Minibinder edits against a Methylobacterium ferredoxin domain

A phenylalanine on a loop marks one end of the binding site on this target, a (2Fe-2S) ferredoxin domain-containing protein from Methylobacterium. All structures here are predictions, and effects on binding are computed from their interfaces, not measured.

Target: MAQSIQPDAAKRRTAKAGFSEIVLVCSKCAKRQGLPKRALRGMLKGGLRRRRPGLKLKVIETGCLGPCPKRALAVATGGSVERGRILLLDPASTPEEAVEAILPDFSPKPAIARGDAG

Starting binder: PDDLARRQLLFARRYVELKKQNKGGKLDKDDKKDIKKVLKEIKKIIKEYEDVDDEILKEADDLIKEFS

Predicted starting complex, target first:
């Protein structure tokens, strides 16, 4: 039996290609608050990467997410969309406060909570 | 990787539903453009997973086509 001790026998090299967490940010809300076009995206991307260095993250700027409040910044995460909700951030938030507000949606999920069989 | 790709596609479908609900079931031209951009970014993420079933990519393409 010519058994390979390489991980390729029955294993895949997918550990590094984990699930990419998506954050949608409303650029119209940010513009209305006087923020530069990419400021909210950069703030959340930078802050989340500092708090979760191993997190696969994609921050996507888009237009109106539906609610377009005059005094809030609208954001959607994977978790908020699953719950049917849009997150509303205080436009006076510091970058750290904004990240803290959405950070719970990026906690590692227990495998049993999602029915993950893999 | 098909499980991860299916999760991304589910996010895409729920995002579309949520935006439709928030817009009272009517999407204007700018809404469709915004949705299409988001869906294309999600498809790009799905394509980054190796060995993704072509059916999943076809489903993503079909969803994008709804907003052309």
């Amino acid at each position: 039996m010519a058994q390979s001790i390489q991980p390729d026998a029955a294993k895949r090299r997918t550990a590094k290609a984990g699930f990419s967490e998506i954050v949608l940010v409303c650029s119209k809300c940010a513009k209305r608050q006087g923020l530069p076009k990419r400021a909210l995206r950069g703030m959340l991307k930078g802050g989340l990467r500092r708090r979760r260095p191993g997190l696969k993250l994609k921050v996507i700027e888009t237009g109106c997410l539906g609610p377009c409040p005059k005094r809030a910044l609208a954001v959607a995460t994977g978790g908020s969309v699953e719950r049917g909700r849009i997150l509303l951030l205080d436009p006076a938030s510091t970058p750290e406060e904004a990240v803290e507000a959405i950070l719970p949606d990026f906690s590692p999920k227990p495998a049993i909570a999602r029915g993950d069989a893999g | 990787p098909d499980d991860l790709a299916r999760r991304q596609l589910l996010f895409a479908r729920r995002y579309v539903e949520l935006k439709k609900q928030n817009k009272g079931g009517k999407l204007d031209k700018d809404d469709k453009k915004d949705i299409k951009k988001v869906l294309k970014e999600i498809k790009k993420i799905i394509k980054e997973y190796e060995d993704v079933d072509d059916e999943i990519l076809k489903e993503a393409d079909d969803l994008i086509k709804e907003f052309s």

The 68-residue binder, initially the running best, meets the target with its first two helices. Each mutant is built on the running best and compared with it. Edits always refer to the binder.

The first mutant, Arg7Gln, Asn22Arg and Lys37Leu, is expected to reduce affinity and is dropped. In helix 1, Gln7 only grazes target Phe19, while Arg22 keeps asparagine's packing on target Gly66 and Pro67. In helix 2, leucine cannot supply lysine's hydrogen bond to the backbone of target Glu61, a possible cost.

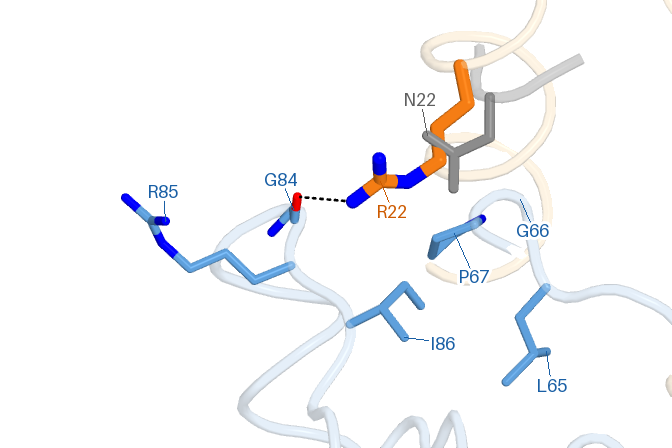
Asn22Arg near target Gly66 and Pro67, with the old side chain gray, the new one orange and target residues blue. Here and below, any dashes link polar atoms that lie close in one sampled model; the description keeps to bonds found in a majority of the models.

Leu4Ile, Phe11Glu and Asn22His, all in helix 1, leave predicted affinity about the same and are not kept. Phe11 lies on the target's hydrophobic patch of Ile22, Leu24, Gly78 and Val81; glutamate retains only Gly78 and brings a like charge near target Glu82. Ile4 still meets target Phe19, and His22 hydrogen-bonds to the target's Gly66 backbone, which may compensate.

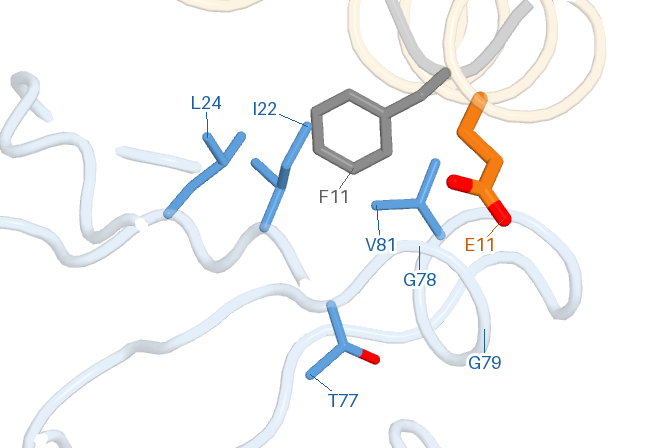
Phe11Glu beside target Ile22, Leu24, Gly78 and Val81.

Arg7Gln, Gln8Leu and Arg14Tyr together are expected to reduce affinity. Along helix 1, Gln7 moves from target Phe19 to Pro108, and Leu8 packs on target Ile22 but loses glutamine's hydrogen bond to the target's Ser20 backbone. Tyr14 replaces a salt bridge to target Glu82 with packing, apparently a poor trade.

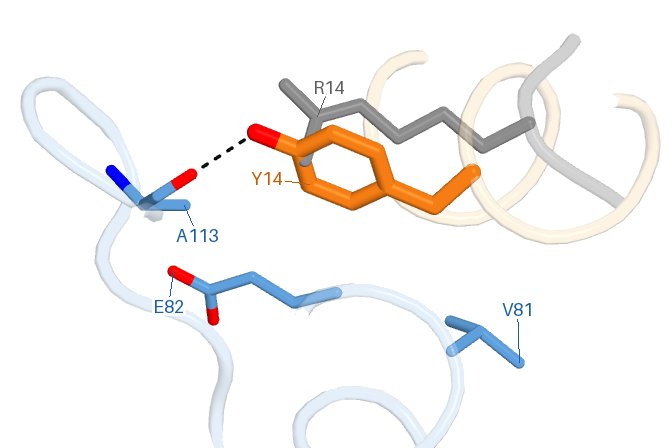
Arg14Tyr beside target Val81 and Glu82.

With Arg7Tyr, Gln8Arg and Phe11Met, affinity is expected to fall. Arg8 keeps the bond to target Ser20 and adds a salt bridge to target Glu21. However, Tyr7 leaves target Phe19 and the flexible Met11 misses target Val81, so lost packing may outweigh the new charge pair.

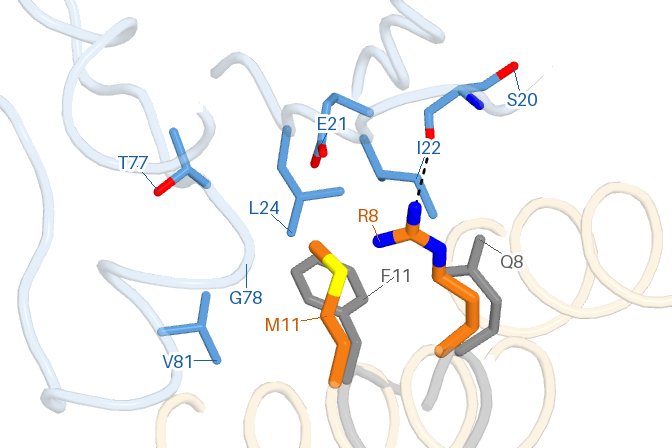
Phe11Met and Gln8Arg with target Ser20, Glu21, Ile22 and Leu24.

Pro1Ser, Arg14Asp and Lys37Arg are expected to enhance affinity, and this mutant becomes the running best. Position 1, at the binder's tip, has no lasting contact before or after. Asp14 gives up the salt bridge to target Glu82 and rests on target Val81, while Arg37 only brushes target Glu61. These contacts do not explain the gain.

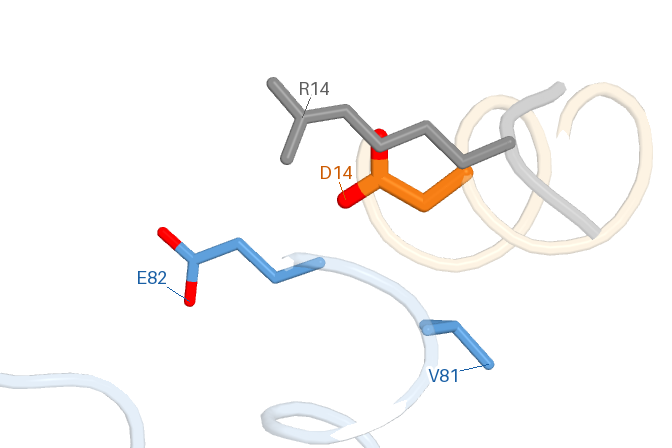
Arg14Asp next to target Val81 and Glu82.

A large reduction in affinity is expected from Gln8Leu, Asn22Phe and Asp34Asn. Leu8 again loses the bond to target Ser20. Phe22 packs on target Gly66, Pro67 and Ile86 but cannot make the hydrogen bond that Asn22 now forms with the target's Leu65 backbone. Asn34 removes a helix 2 charge near target Gly63 and Cys64. Added grease seems not to replace these polar groups.

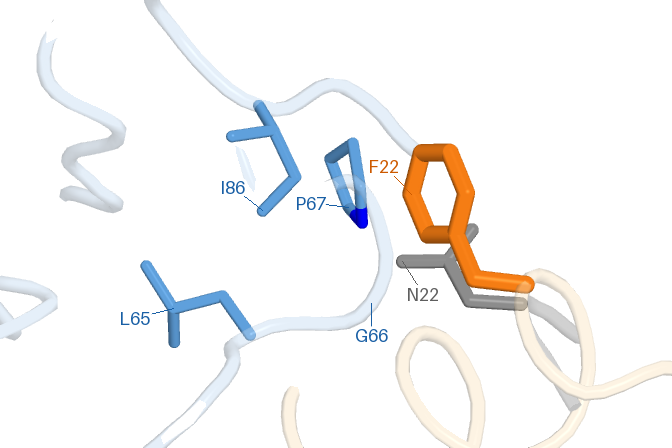
Asn22Phe against target Leu65, Gly66, Pro67 and Ile86.

The mutant with Asp14Thr, Leu18Val and Lys19Glu in helix 1 is expected to reduce affinity sharply. Thr14 stays on target Val81, but the shorter Val18 no longer reaches target Gly84 and Ile86. Glu19 loses lysine's hydrogen bond to the backbone of target Cys64, plausibly because a carboxylate cannot donate one.

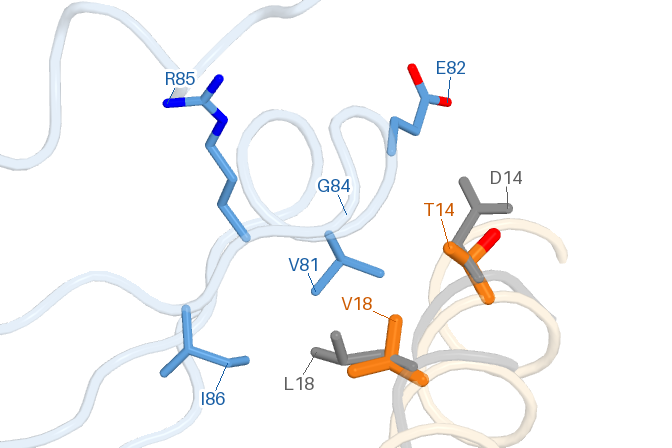
Leu18Val and Asp14Thr near target Val81, Gly84 and Ile86.

Phe11Leu, Asp34Asn and Arg37Glu are expected to reduce affinity greatly. Leu11 touches the same patch as phenylalanine, Asn34 remains peripheral, and Glu37 loses touch with target Glu61, perhaps through repulsion. The binder also shifts, losing the contacts of Arg7 and Gln8 with the target's Phe19 loop.

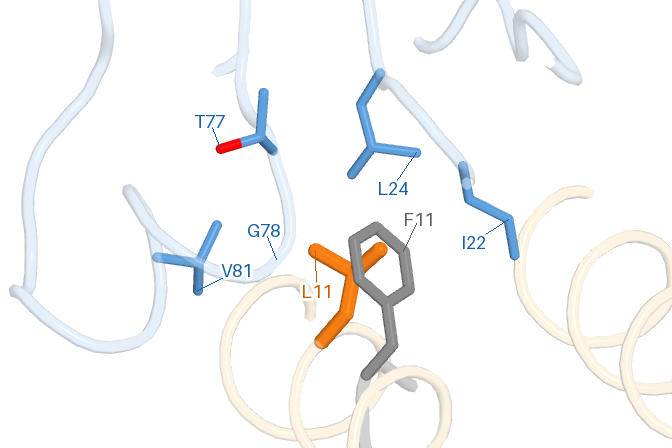
Phe11Leu with target Ile22, Leu24, Gly78 and Val81.

For Arg7Ser, Asp34Ser and Arg37Asn, the prediction is a steep drop in affinity. None of these smaller side chains keeps a steady contact. Arg7 had lain against target Phe19, while Asp34 and Arg37 had skimmed the target from Glu61 to Cys64, so reach or charge may matter even at the rim.

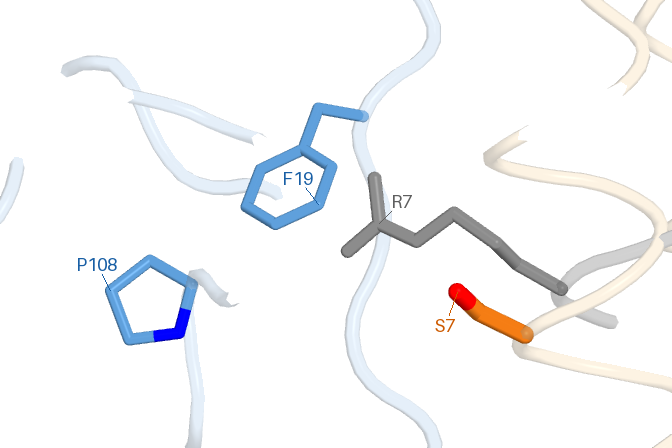
Arg7Ser near target Phe19 and Pro108.

Leu4Phe, Glu41Arg and Tyr49Trp are expected to make little difference to affinity, so the running best stands. Phe4 moves from target Phe19 to Ser20, and Arg41, in helix 2, packs on target Ile60 as glutamate did. In the following loop, Trp49 swaps tyrosine's bond to target Ser20 for a backbone bond to target Lys16 and broader packing. Gln8 loses its own bond to that serine, possibly cancelling any gain.

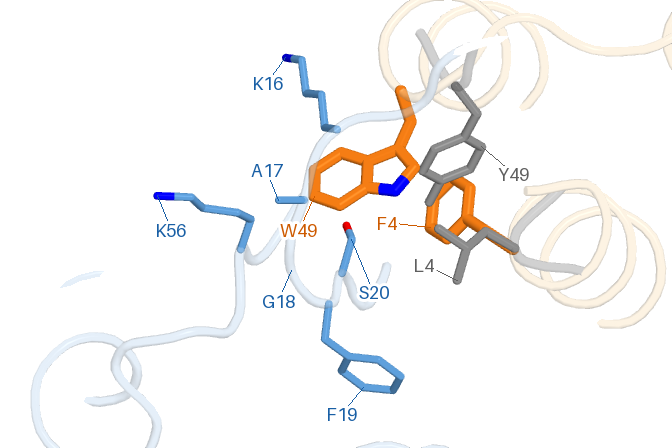
Tyr49Trp and Leu4Phe near target Lys16, Phe19 and Ser20, with the old binder laid onto the new pose.

Phe11Gly, Lys23Arg and Glu48Asn are expected to reduce affinity. Glycine leaves the target's hydrophobic patch largely uncovered and generally destabilizes helices. Arg23 in helix 1 and Asn48 in helix 2 lose only faint contacts, with target Cys64 and Lys58 respectively, making the missing ring the likelier cause.

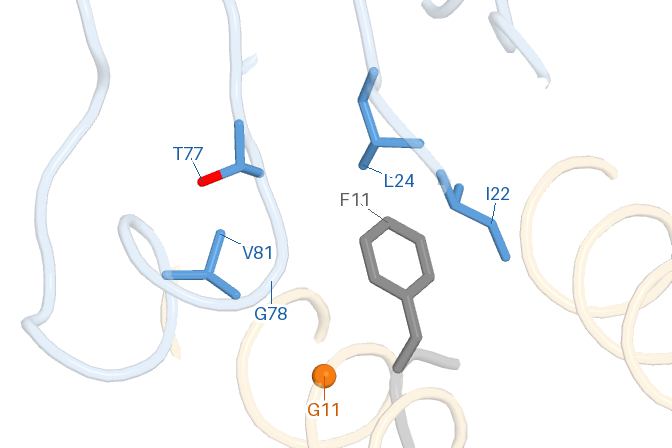
Phe11Gly opposite target Ile22, Leu24 and Val81.

Affinity is expected to suffer heavily with Arg7Phe, Gln8Ile and Asp14Phe. Three polar residues facing target Phe19, Ser20 and Val81 become hydrophobic. The binder cannot be placed reliably, so there are no new contacts to interpret.

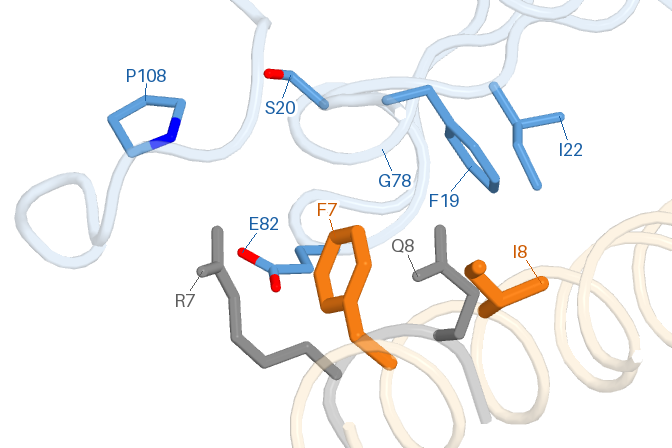
Arg7Phe and Gln8Ile with target Phe19, Ser20 and Ile22.

Phe11Ser, Asp14Tyr and Glu50Tyr are expected to reduce affinity substantially. Small, polar Ser11 loses target Ile22 and Leu24. Tyr14 adds packing on target Glu82, and Tyr50, at a previously free loop position, grazes target Ala15. Rings at the edge apparently do not replace one at the center.

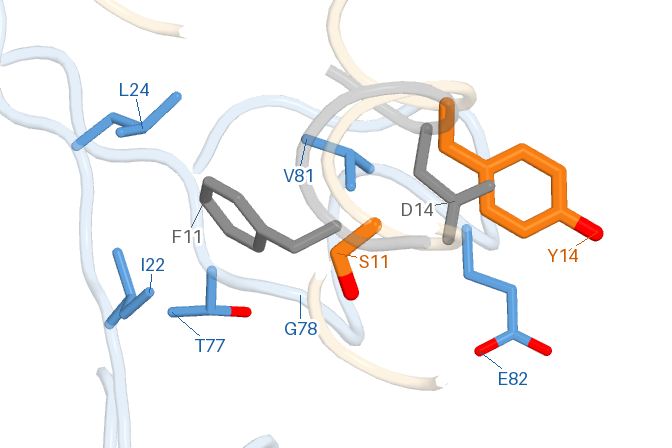
Phe11Ser and Asp14Tyr with target Ile22, Leu24, Val81 and Glu82.

Leu4Phe, Arg37Asn and Ile45Gln leave expected affinity essentially unchanged and are set aside. Phe4 covers target Ser20 as well as Phe19, while Gln45, in helix 2, keeps target Lys58 but loses target Ile22. Asn37 again makes no steady contact, which suggests it was not solely responsible for the earlier steep drop.

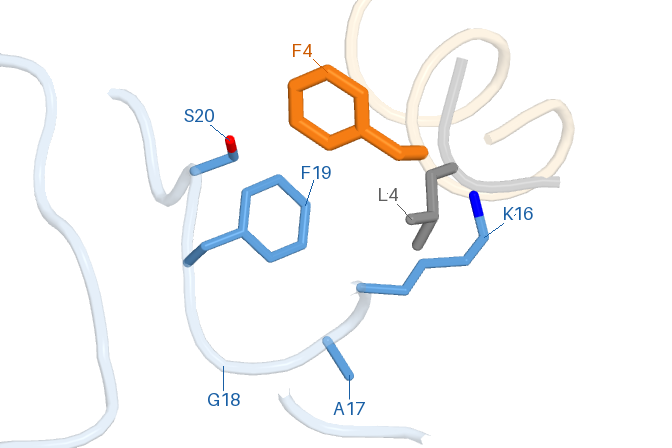
Leu4Phe beside target Phe19 and Ser20.

With Leu4Val, Gln21Ser and Ile45Glu, predicted affinity holds level, and the edits are not retained. Val4 stays on target Phe19, and Ser21, in helix 1, loses a faint contact with target Gly84. Glu45 exchanges packing on target Ile22 for a salt bridge to target Lys16 and a hydrogen bond to target Ser20, seemingly an even trade.

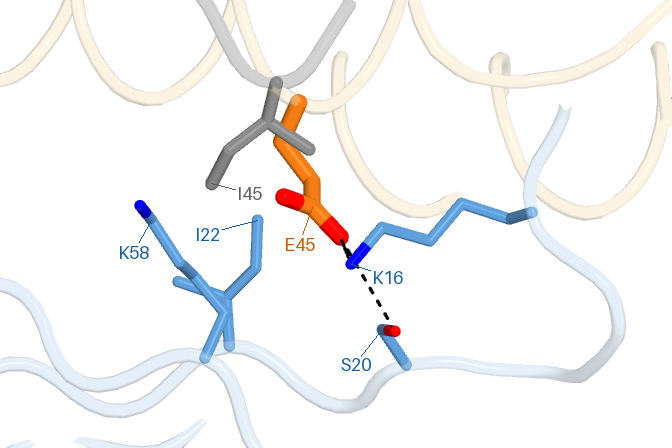
Ile45Glu among target Lys16, Ser20, Ile22 and Lys58.

Leu10Asn, Lys19Arg and Ile42Met are expected to enhance affinity and are carried forward. Position 10, in helix 1, stays off the target, and Met42, in helix 2, packs on target Ile22 as isoleucine did. Arg19 keeps the bond to the target's Cys64 backbone, trades packing on target Leu65 for Gly63, and adds a hydrogen bond to target Thr62, as does Tyr15. Gln8 switches its bond from target Ser20 to Glu21. Arginine's extra donors may help, though no edit is tested alone.

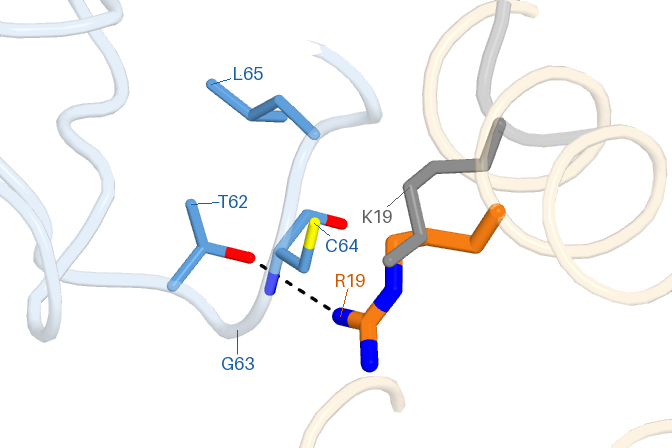
Lys19Arg beside target Thr62, Gly63, Cys64 and Leu65.

This last mutant is the best overall, with a confidently predicted interface. It carries Pro1Ser, Leu10Asn, Arg14Asp, Lys19Arg, Lys37Arg and Ile42Met.

Final binder: SDDLARRQLNFARDYVELRKQNKGGKLDKDDKKDIKRVLKEMKKIIKEYEDVDDEILKEADDLIKEFS

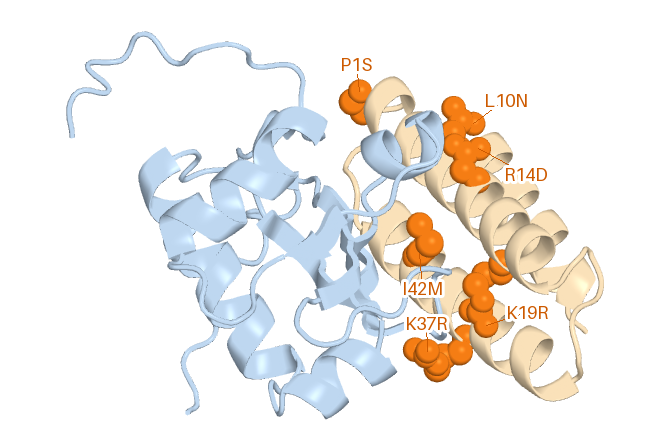
The final complex, target pale blue and binder pale orange, with side chains that differ from the start as orange spheres.

The predictions favor a hydrophobic center, with binder Phe11, Tyr15, Val38 and Met42 covering target Ile22 and Leu24, and leucine at binder position 18. They also favor polar partners along the target from Glu61 to Leu65: binder Arg19, Asn22, Asp34 and Arg37 all hydrogen-bond to its backbone in the final model. Near target Phe19, Ser20 and Glu21, they prefer binder Arg7 and Gln8. Binder positions 4 and 45 appear tolerant, the first of various hydrophobic residues and the second of polar ones.

Since edits always come in groups, the cautions are inferences. The predictions argue against replacing binder residues 7, 8 or 34, placing an aromatic ring at 14, or putting glutamate at 19 or 37. Shrinking Phe11 also looks risky, although the mutant with glutamate there holds its predicted affinity.